Researcher: The target is a DUF2218 domain-containing protein from Lentzea, with this sequence: MTEFTSVGRSATDRASRYGSQLVKHFTHKDLEGSWEDTRGFVRFSLGLAEFEASSDALVMRVVCSSEEDVARLQDVVERHLVRFGTRDELTVTWS

The starting binder is a nanobody of 122 residues: QVQLVETGGGLVQPGGSLRLSCTASGFTFSEIMMHWVRQAPGKGLEWLSGIGTVGDRKSYARSVKGRFTISRDNAKNTLYLQMNSLQPDDTAVYFCVKDGDTPDDKRDEQYWGQGTQVTVSS

The predicted pose of the binder on its target:
Amino acid sequence: MTEFTSVGRSATDRASRYGSQLVKHFTHKDLEGSWEDTRGFVRFSLGLAEFEASSDALVMRVVCSSEEDVARLQDVVERHLVRFGTRDELTVTWS
Amino acid sequence: QVQLVETGGGLVQPGGSLRLSCTASGFTFSEIMMHWVRQAPGKGLEWLSGIGTVGDRKSYARSVKGRFTISRDNAKNTLYLQMNSLQPDDTAVYFCVKDGDTPDDKRDEQYWGQGTQVTVSS
């Protein structure tokens, strides 16, 4: 089974707030997910998105079964984070 | 209403180049990920490339990486695919595809253009 992964990082001192907001947004759309303390996840049809908040960053990890799905899930997660964090001018760097 | 119109297909000799264009309307183009997909005769759909909304991130299938370049001009609502070093295996109908905002939301479905034929032959 081939996994394709990518890790994104967004610098912010409000990482836990944005992480929980992302997870709540998608779980309100009936996707499987949860947020506890500083960690959470959302399961998309495209793949799994995992989140971890630290004092200075939100780290996002996407795990998919194809390169196409990684590209799509990266865009979904990034677009929503940037939209929620417009006032903080959030950006995401992927590796 | 979403509309995607592909142009630029045609007949080209092996080793040649073509540039495909896709003019989009009916949605906020700059806020949506776009893709190129092709279907060769008698074959299934093959995803070729995608271009993201933030940071202009580009992705390519292995079969076209290094030969094809995706780009977008948000001011003109136009998606492009530059195709170089074309070979007979690249013969297909090429589709412009608008992604949805949320992949599991049936109200945010992908939309497809009508396609443009590319034929690579002597």
């Amino acid at each position: 089974m081939t996994e394709f992964t990518s890790v994104g990082r967004s610098a912010t001192d409000r990482a836990s707030r944005y992480g929980s907001q992302l997870v709540k947004h998608f779980t309100h759309k009936d996707l499987e997910g949860s947020w506890e303390d500083t960690r959470g996840f959302v399961r998309f049809s495209l793949g799994l998105a995992e989140f971890e908040a630290s004092s200075d960053a939100l780290v996002m990890r996407v795990v998919c079964s194809s390169e196409e799905d990684v590209a799509r899930l990266q865009d979904v997660v990034e677009r929503h984070l940037v939209r929620f964090g417009t006032r903080d001018e959030l950006t995401v760097t992927w590796s | 209403q979403v509309q995607l119109v592909e142009t630029g297909g045609g007949l080209v000799q092996p080793g040649g180049s073509l540039r495909l264009s896709c003019t989009a309307s009916g949605f906020t183009f700059s806020e949506i990920m776009m893709h190129w997909v092709r279907q060769a005769p008698g074959k299934g759909l093959e995803w070729l490339s995608g271009i993201g909304t933030v940071g202009d991130r580009k992705s390519y299938a292995r079969s076209v990486k290094g030969r094809f370049t995706i780009s977008r001009d948000n001011a003109k609502n136009t998606l492009y695919l530059q195709m170089n070093s074309l070979q007979p295996d690249d013969t297909a109908v090429y589709f412009c595809v608008k992604d949805g905002d949320t992949p599991d939301d049936k109200r945010d479905e992908q939309y497809w253009g009508q396609g443009t034929q590319v034929t690579v032959s002597s």

Where do they meet?

Modeller: The site centres on a helical stretch of the target carrying E68, R72, D75, V76, E78 and R79, next to a patch formed by F26, K29, L31, F44, S45 and L46. The nanobody's CDR1 and CDR2 loops lie against the helical stretch, while CDR3 reaches across to the patch. Numbering runs sequentially along each chain, without an antibody scheme. All structures and binding effects here are predictions, and experiments might show otherwise.

Researcher: What does H35Y do in the binder's CDR1?

Modeller: It is predicted to diminish binding greatly. H35 rests against target R72, and with tyrosine the nanobody has no reliable placement. The larger ring may not fit, though there are no trustworthy new contacts to confirm that.

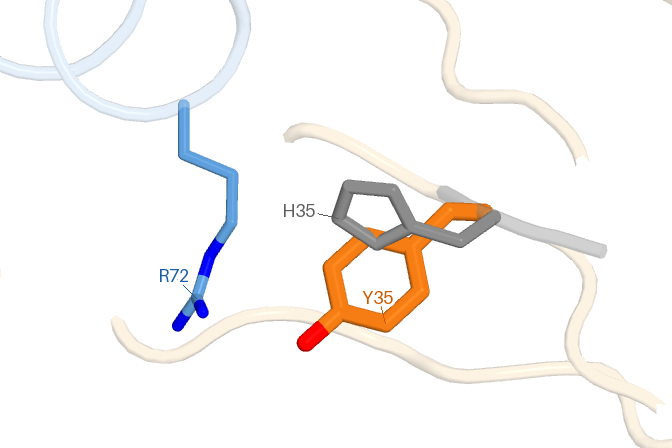
H35Y is shown beside target R72, with the old side chain gray, the new one orange and target residues blue. Throughout, dashed lines are the polar contacts of just the one model drawn; the discussion ignores those that don't recur across predictions.

Researcher: And H35Q at the same position?

Modeller: Predicted affinity falls far below that of the start. Again the binding arrangement is uncertain. Glutamine is polar and slimmer than tyrosine, so bulk cannot explain both results; histidine's compact ring may particularly suit the space beside target R72.

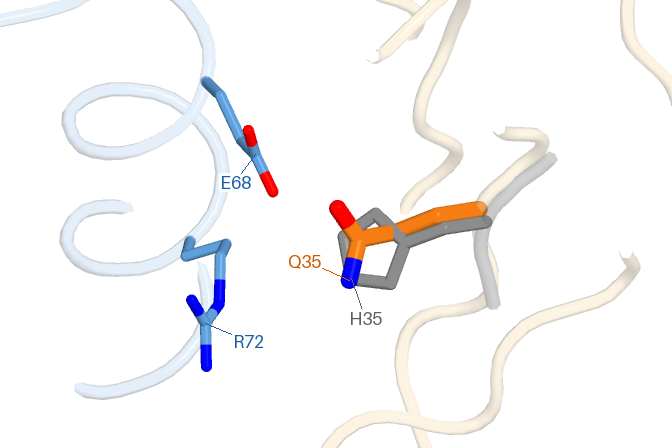
H35Q is shown with target E68 and R72.

Researcher: What about M33T, also in CDR1?

Modeller: Computed binding goes down sharply. M33 lies across target A71, R72 and D75, whereas the threonine design finds no dependable pose. A short, branched side chain probably cannot cover that helical surface as flexible methionine does.

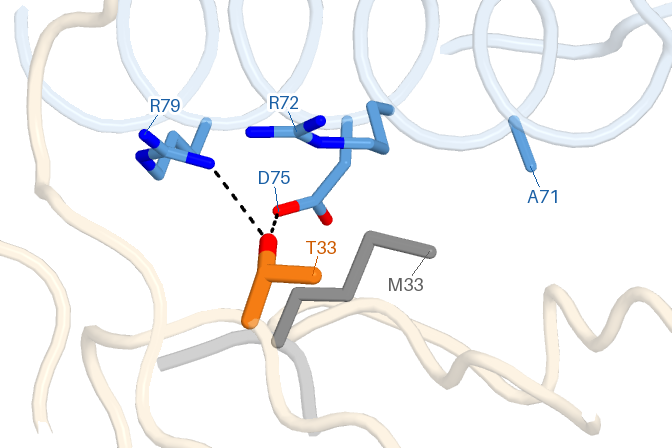
M33T appears with target A71, R72, D75 and R79.

Researcher: How does T102S in CDR3 compare with the start?

Modeller: It is predicted to boost binding, and this becomes the best design so far. Threonine touched target F26, while serine, a methyl group smaller, has no lasting contact. Binder D101 loses its salt bridges to target R79 and R83 and its backbone hydrogen bond to R79. In the binder's framework, however, W47 gains packing against target A71, and R62 a backbone hydrogen bond to target E67. The nanobody may be settling differently, but the contacts do not clearly explain the gain.

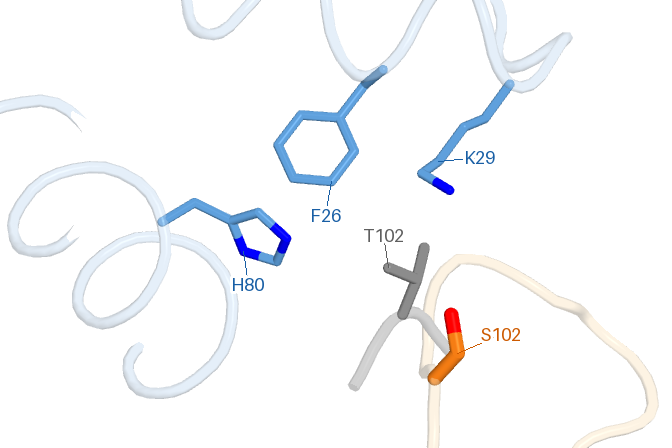
T102S is shown with target F26, K29 and H80.

Researcher: With S102 carried forward, what does D105P do in the same loop?

Modeller: Predicted affinity rises greatly, so this edit is kept too. D105 paired with target K29 at the start, but has no stable partner in the S102 design. Proline nestles against target L46 and V76 and makes a backbone hydrogen bond to R72. Binder D101 and S102 also gain backbone hydrogen bonds to target R79. The nonpolar ring plausibly suits that hydrophobic spot while holding the loop in a useful shape.

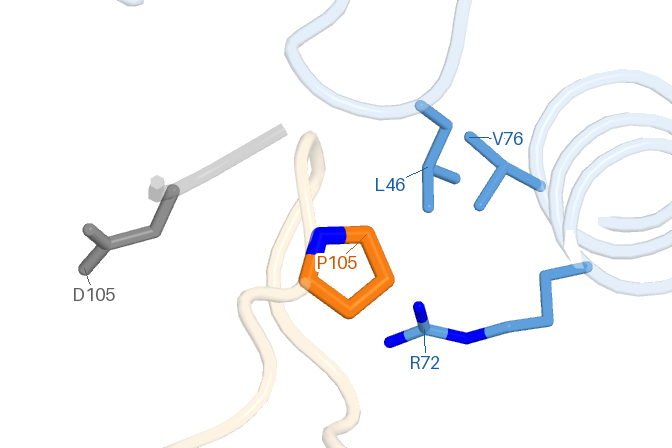
D105P is shown with target L46, R72 and V76, with the old binder laid onto the new pose.

Researcher: From the design with S102 and P105, what happens with P105W?

Modeller: Computed binding goes down a long way. Tryptophan still touches target V76, reaches F44 and forms a backbone hydrogen bond to S45, but gives up L46 and the bond to R72. The backbone bonds from binder D101 and S102 to target R79 also disappear, suggesting that the big ring displaces the loop.

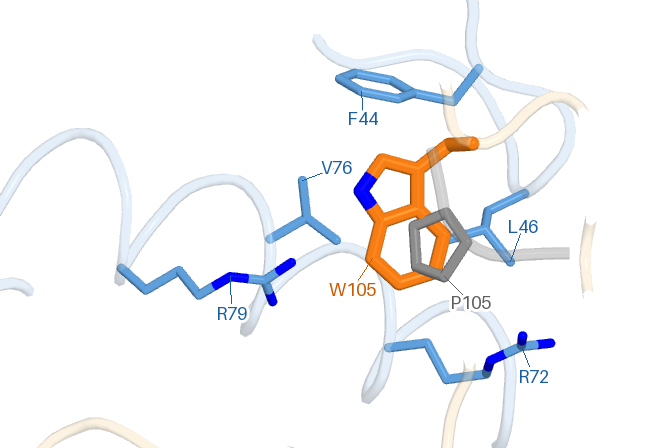
P105W appears with target F44, L46, R72, V76 and R79.

Researcher: And P105L?

Modeller: This edit is predicted to diminish binding. Leucine covers target L46 and V76 and leans on R72, but lacks the backbone bond to it. Binder D101 and S102 lose their bonds to target R79, and binder D104 leaves target F44. Hydrophobic contact alone seems insufficient without proline's constraint on the backbone.

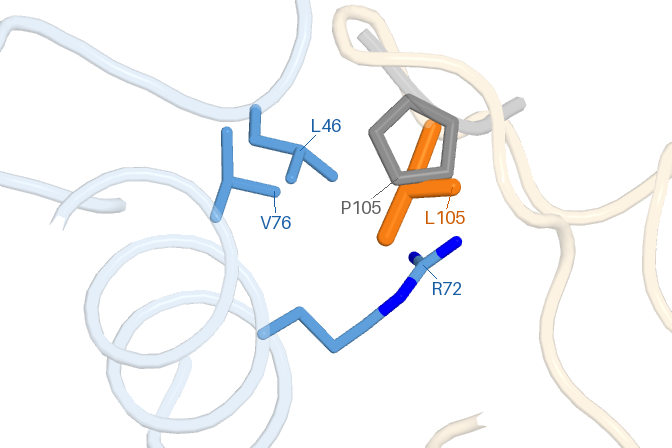
P105L is shown with target L46, R72 and V76.

Researcher: What does G100R do, earlier in CDR3?

Modeller: Predicted affinity is about unchanged, and glycine stays. G100 has no persistent contact, and arginine only grazes target R79. Other contacts shuffle: for example, the backbone bond to target R72 passes from binder P105 to K106, and binder Q110 gains a hydrogen bond to target E68 while D101 loses its bond to target R79. Gains and losses may roughly cancel.

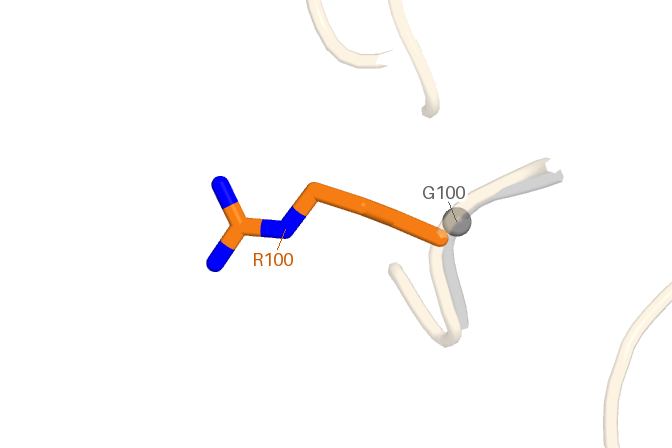
G100R is shown with no target residue close enough to be drawn.

Researcher: How does R107F fare, further along that loop?

Modeller: Computed binding goes down. R107 forms salt bridges with target E68 and D69, despite sitting near the like charge of target R72. Phenylalanine makes no lasting contact, and binder R57 loses a hydrogen bond to the backbone of target V92. Attraction to the acidic residues apparently outweighs the nearby repulsion.

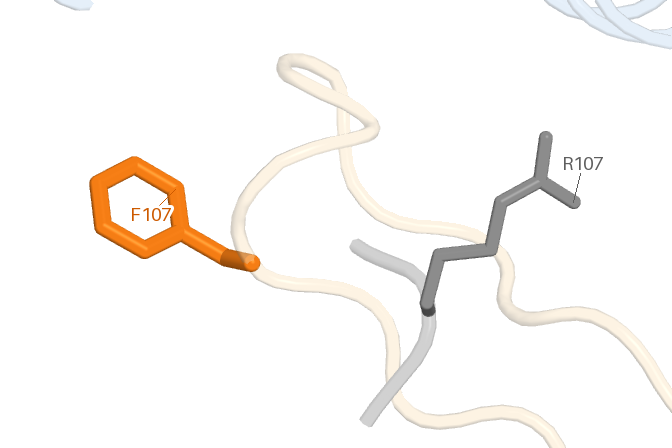
R107F is shown with the old binder laid onto the new pose and no target residue near enough to draw.

Researcher: What about G52N in CDR2?

Modeller: Predicted affinity falls. Glycine and asparagine both merely brush target D75, but their neighbours change: binder T53 loses its backbone and side-chain hydrogen bonds to D75, and binder V54 comes away from target E78. Glycine's small size or backbone freedom probably lets CDR2 sit close to the helix.

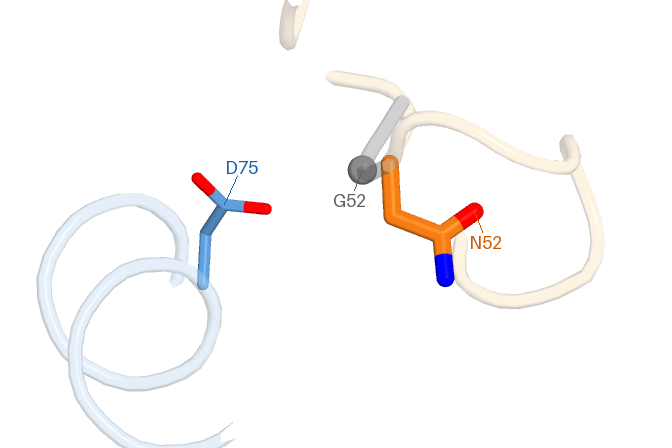
G52N appears beside target D75.

Researcher: Back in CDR3, what is the effect of K106Y?

Modeller: It is predicted to diminish binding. Lysine and tyrosine both rest against target S45, so the aromatic ring adds no new partner, while binder D101 loses its backbone bond to target R79. These small contact changes leave the cause unclear.

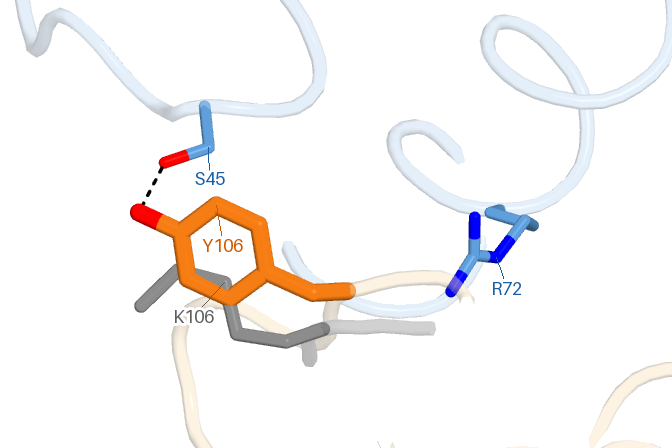
K106Y is shown with target S45 and R72.

Researcher: How does P105A compare with the best design so far?

Modeller: With alanine, computed binding goes down. It retains target L46 and the backbone bond to R72, but no longer reaches V76. Binder D101 loses its bond to target R79, and binder D104 its contact with target F44. Proline likely supplies both nonpolar surface and stiffness that a methyl group cannot.

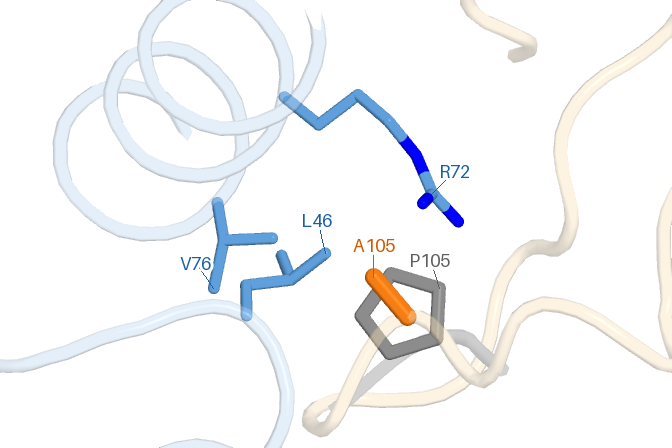
P105A appears with target L46, R72 and V76.

Researcher: And next door, D104M?

Modeller: Predicted affinity falls steeply. D104 fits against target L31, F44 and S45, hydrogen bonding to both the backbone and side chain of S45. Methionine loses those bonds and lies against target K29 and L31 instead. Binder P103 also leaves target F26, and binder R57 changes partners. The aspartate seems to fasten CDR3 to the target loop through polar contacts that methionine cannot match.

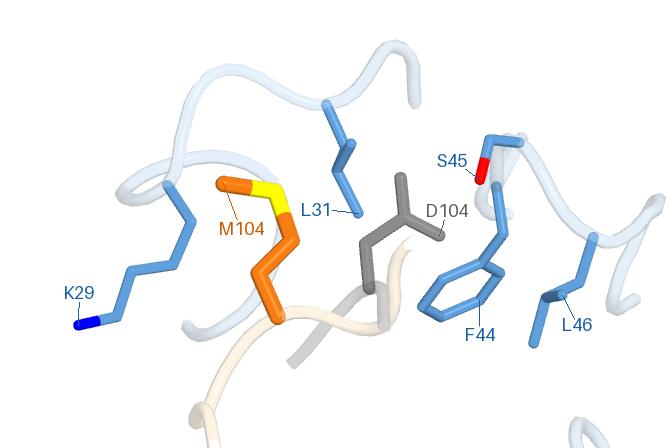
D104M is shown with target K29, L31, F44, S45 and L46.

Researcher: What does D99S do near the beginning of CDR3?

Modeller: It is predicted to diminish binding severely. D99 makes a salt bridge with target R72, whereas short, neutral serine holds on to nothing there. The disturbance extends to CDR2, where T53 loses its hydrogen bonds to target D75 and V54 its packing against target E78. That salt bridge may help position the whole binding face.

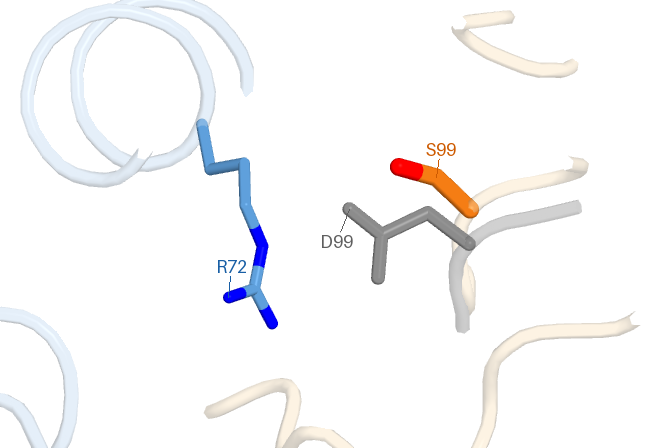
D99S appears beside target R72.

Researcher: What happens with D104I?

Modeller: Computed binding goes down heavily. Isoleucine touches target F26, K29 and L31, but abandons F44 and the hydrogen bonds to S45. Binder P103 loses target F26 here too, and contacts gained elsewhere evidently do not compensate. Branched or flexible, a nonpolar side chain appears a poor substitute for this hydrogen-bonding carboxylate.

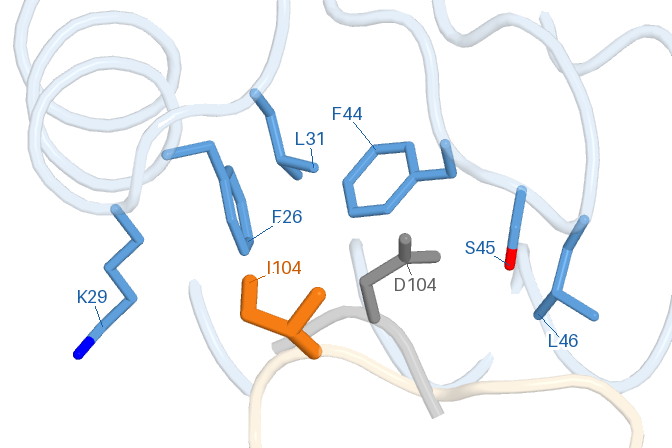
D104I is shown with target F26, K29, L31, F44, S45 and L46.

Researcher: How does K58E in CDR2 fare?

Modeller: Predicted affinity rises, and E58 joins S102 and P105 in the best design so far. Neither lysine nor glutamate contacts the target consistently. Binder T53 gains packing against target D75, while binder D101 loses its backbone bond to target R79. The charge reversal might adjust how CDR2 sits, but no direct contact explains the result.

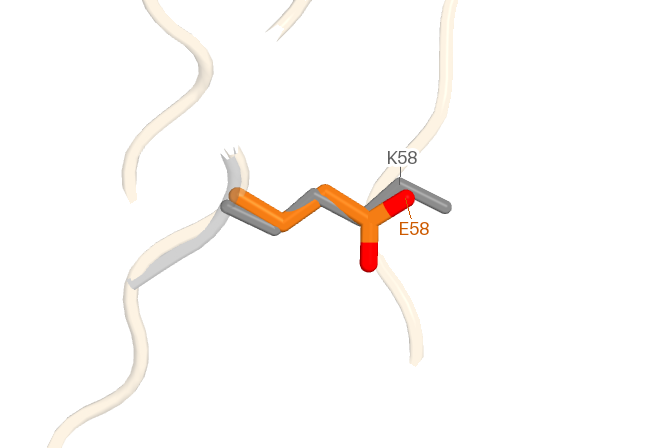
K58E is shown with no target residue close enough to be drawn.

Researcher: On that design, what does P105D do?

Modeller: Restoring the starting aspartate is predicted to diminish binding, so proline stays. Aspartate only skims target S45, giving up the packing against L46 and V76 and the backbone bond to R72. Binder S102 loses its bond to target R79, and binder D104 its contact with target F44. A charged group is probably ill suited to this hydrophobic spot.

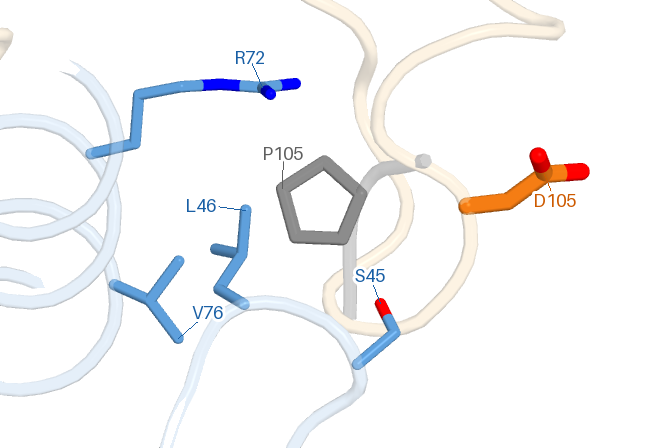
P105D appears with target S45, L46, R72 and V76.

Researcher: Which design ranks best overall?

Modeller: The one combining K58E, T102S and D105P. Its predicted affinity is far above that of the start, and its interface is modelled with confidence. Its sequence is: QVQLVETGGGLVQPGGSLRLSCTASGFTFSEIMMHWVRQAPGKGLEWLSGIGTVGDRESYARSVKGRFTISRDNAKNTLYLQMNSLQPDDTAVYFCVKDGDSPDPKRDEQYWGQGTQVTVSS

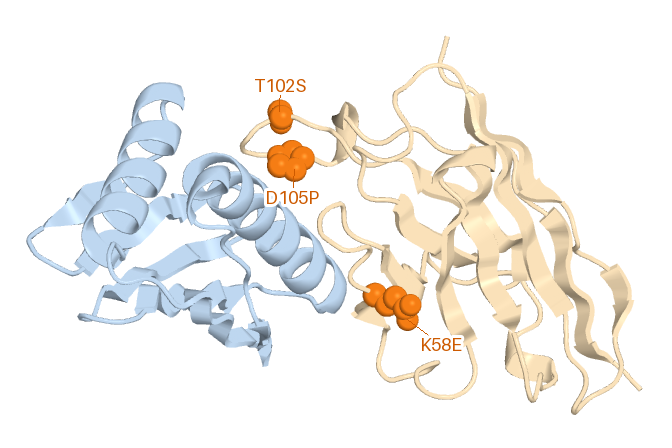
The whole final complex is shown with the target pale blue, the binder pale orange and the side chains changed by K58E, T102S and D105P as orange spheres.

Researcher: What does this target want from a binder?

Modeller: The predictions favor surrounding target R72 with the binder's flexible M33, compact H35 ring and negatively charged D99. Along the same helical stretch, they favor glycine at binder position 52, apparently so that T53 can hydrogen bond to target D75, and a positive R107 facing target E68. Binder W47 against target E67, E68 and A71, and binder R57 paired with target E78, also belong to the interface, though no edit tests them.

Across the neighbouring patch, the predictions favor aspartate at binder position 104 to hydrogen bond with target S45, and proline at 105 to cover target L46 and V76. Serine at 102 and glutamate at 58 are preferred for less clear reasons. The edits to avoid are those that disturb the residues around target R72, enlarge binder G52, trade the charges of D104 or R107 for hydrophobic bulk, or replace P105, even with another nonpolar side chain.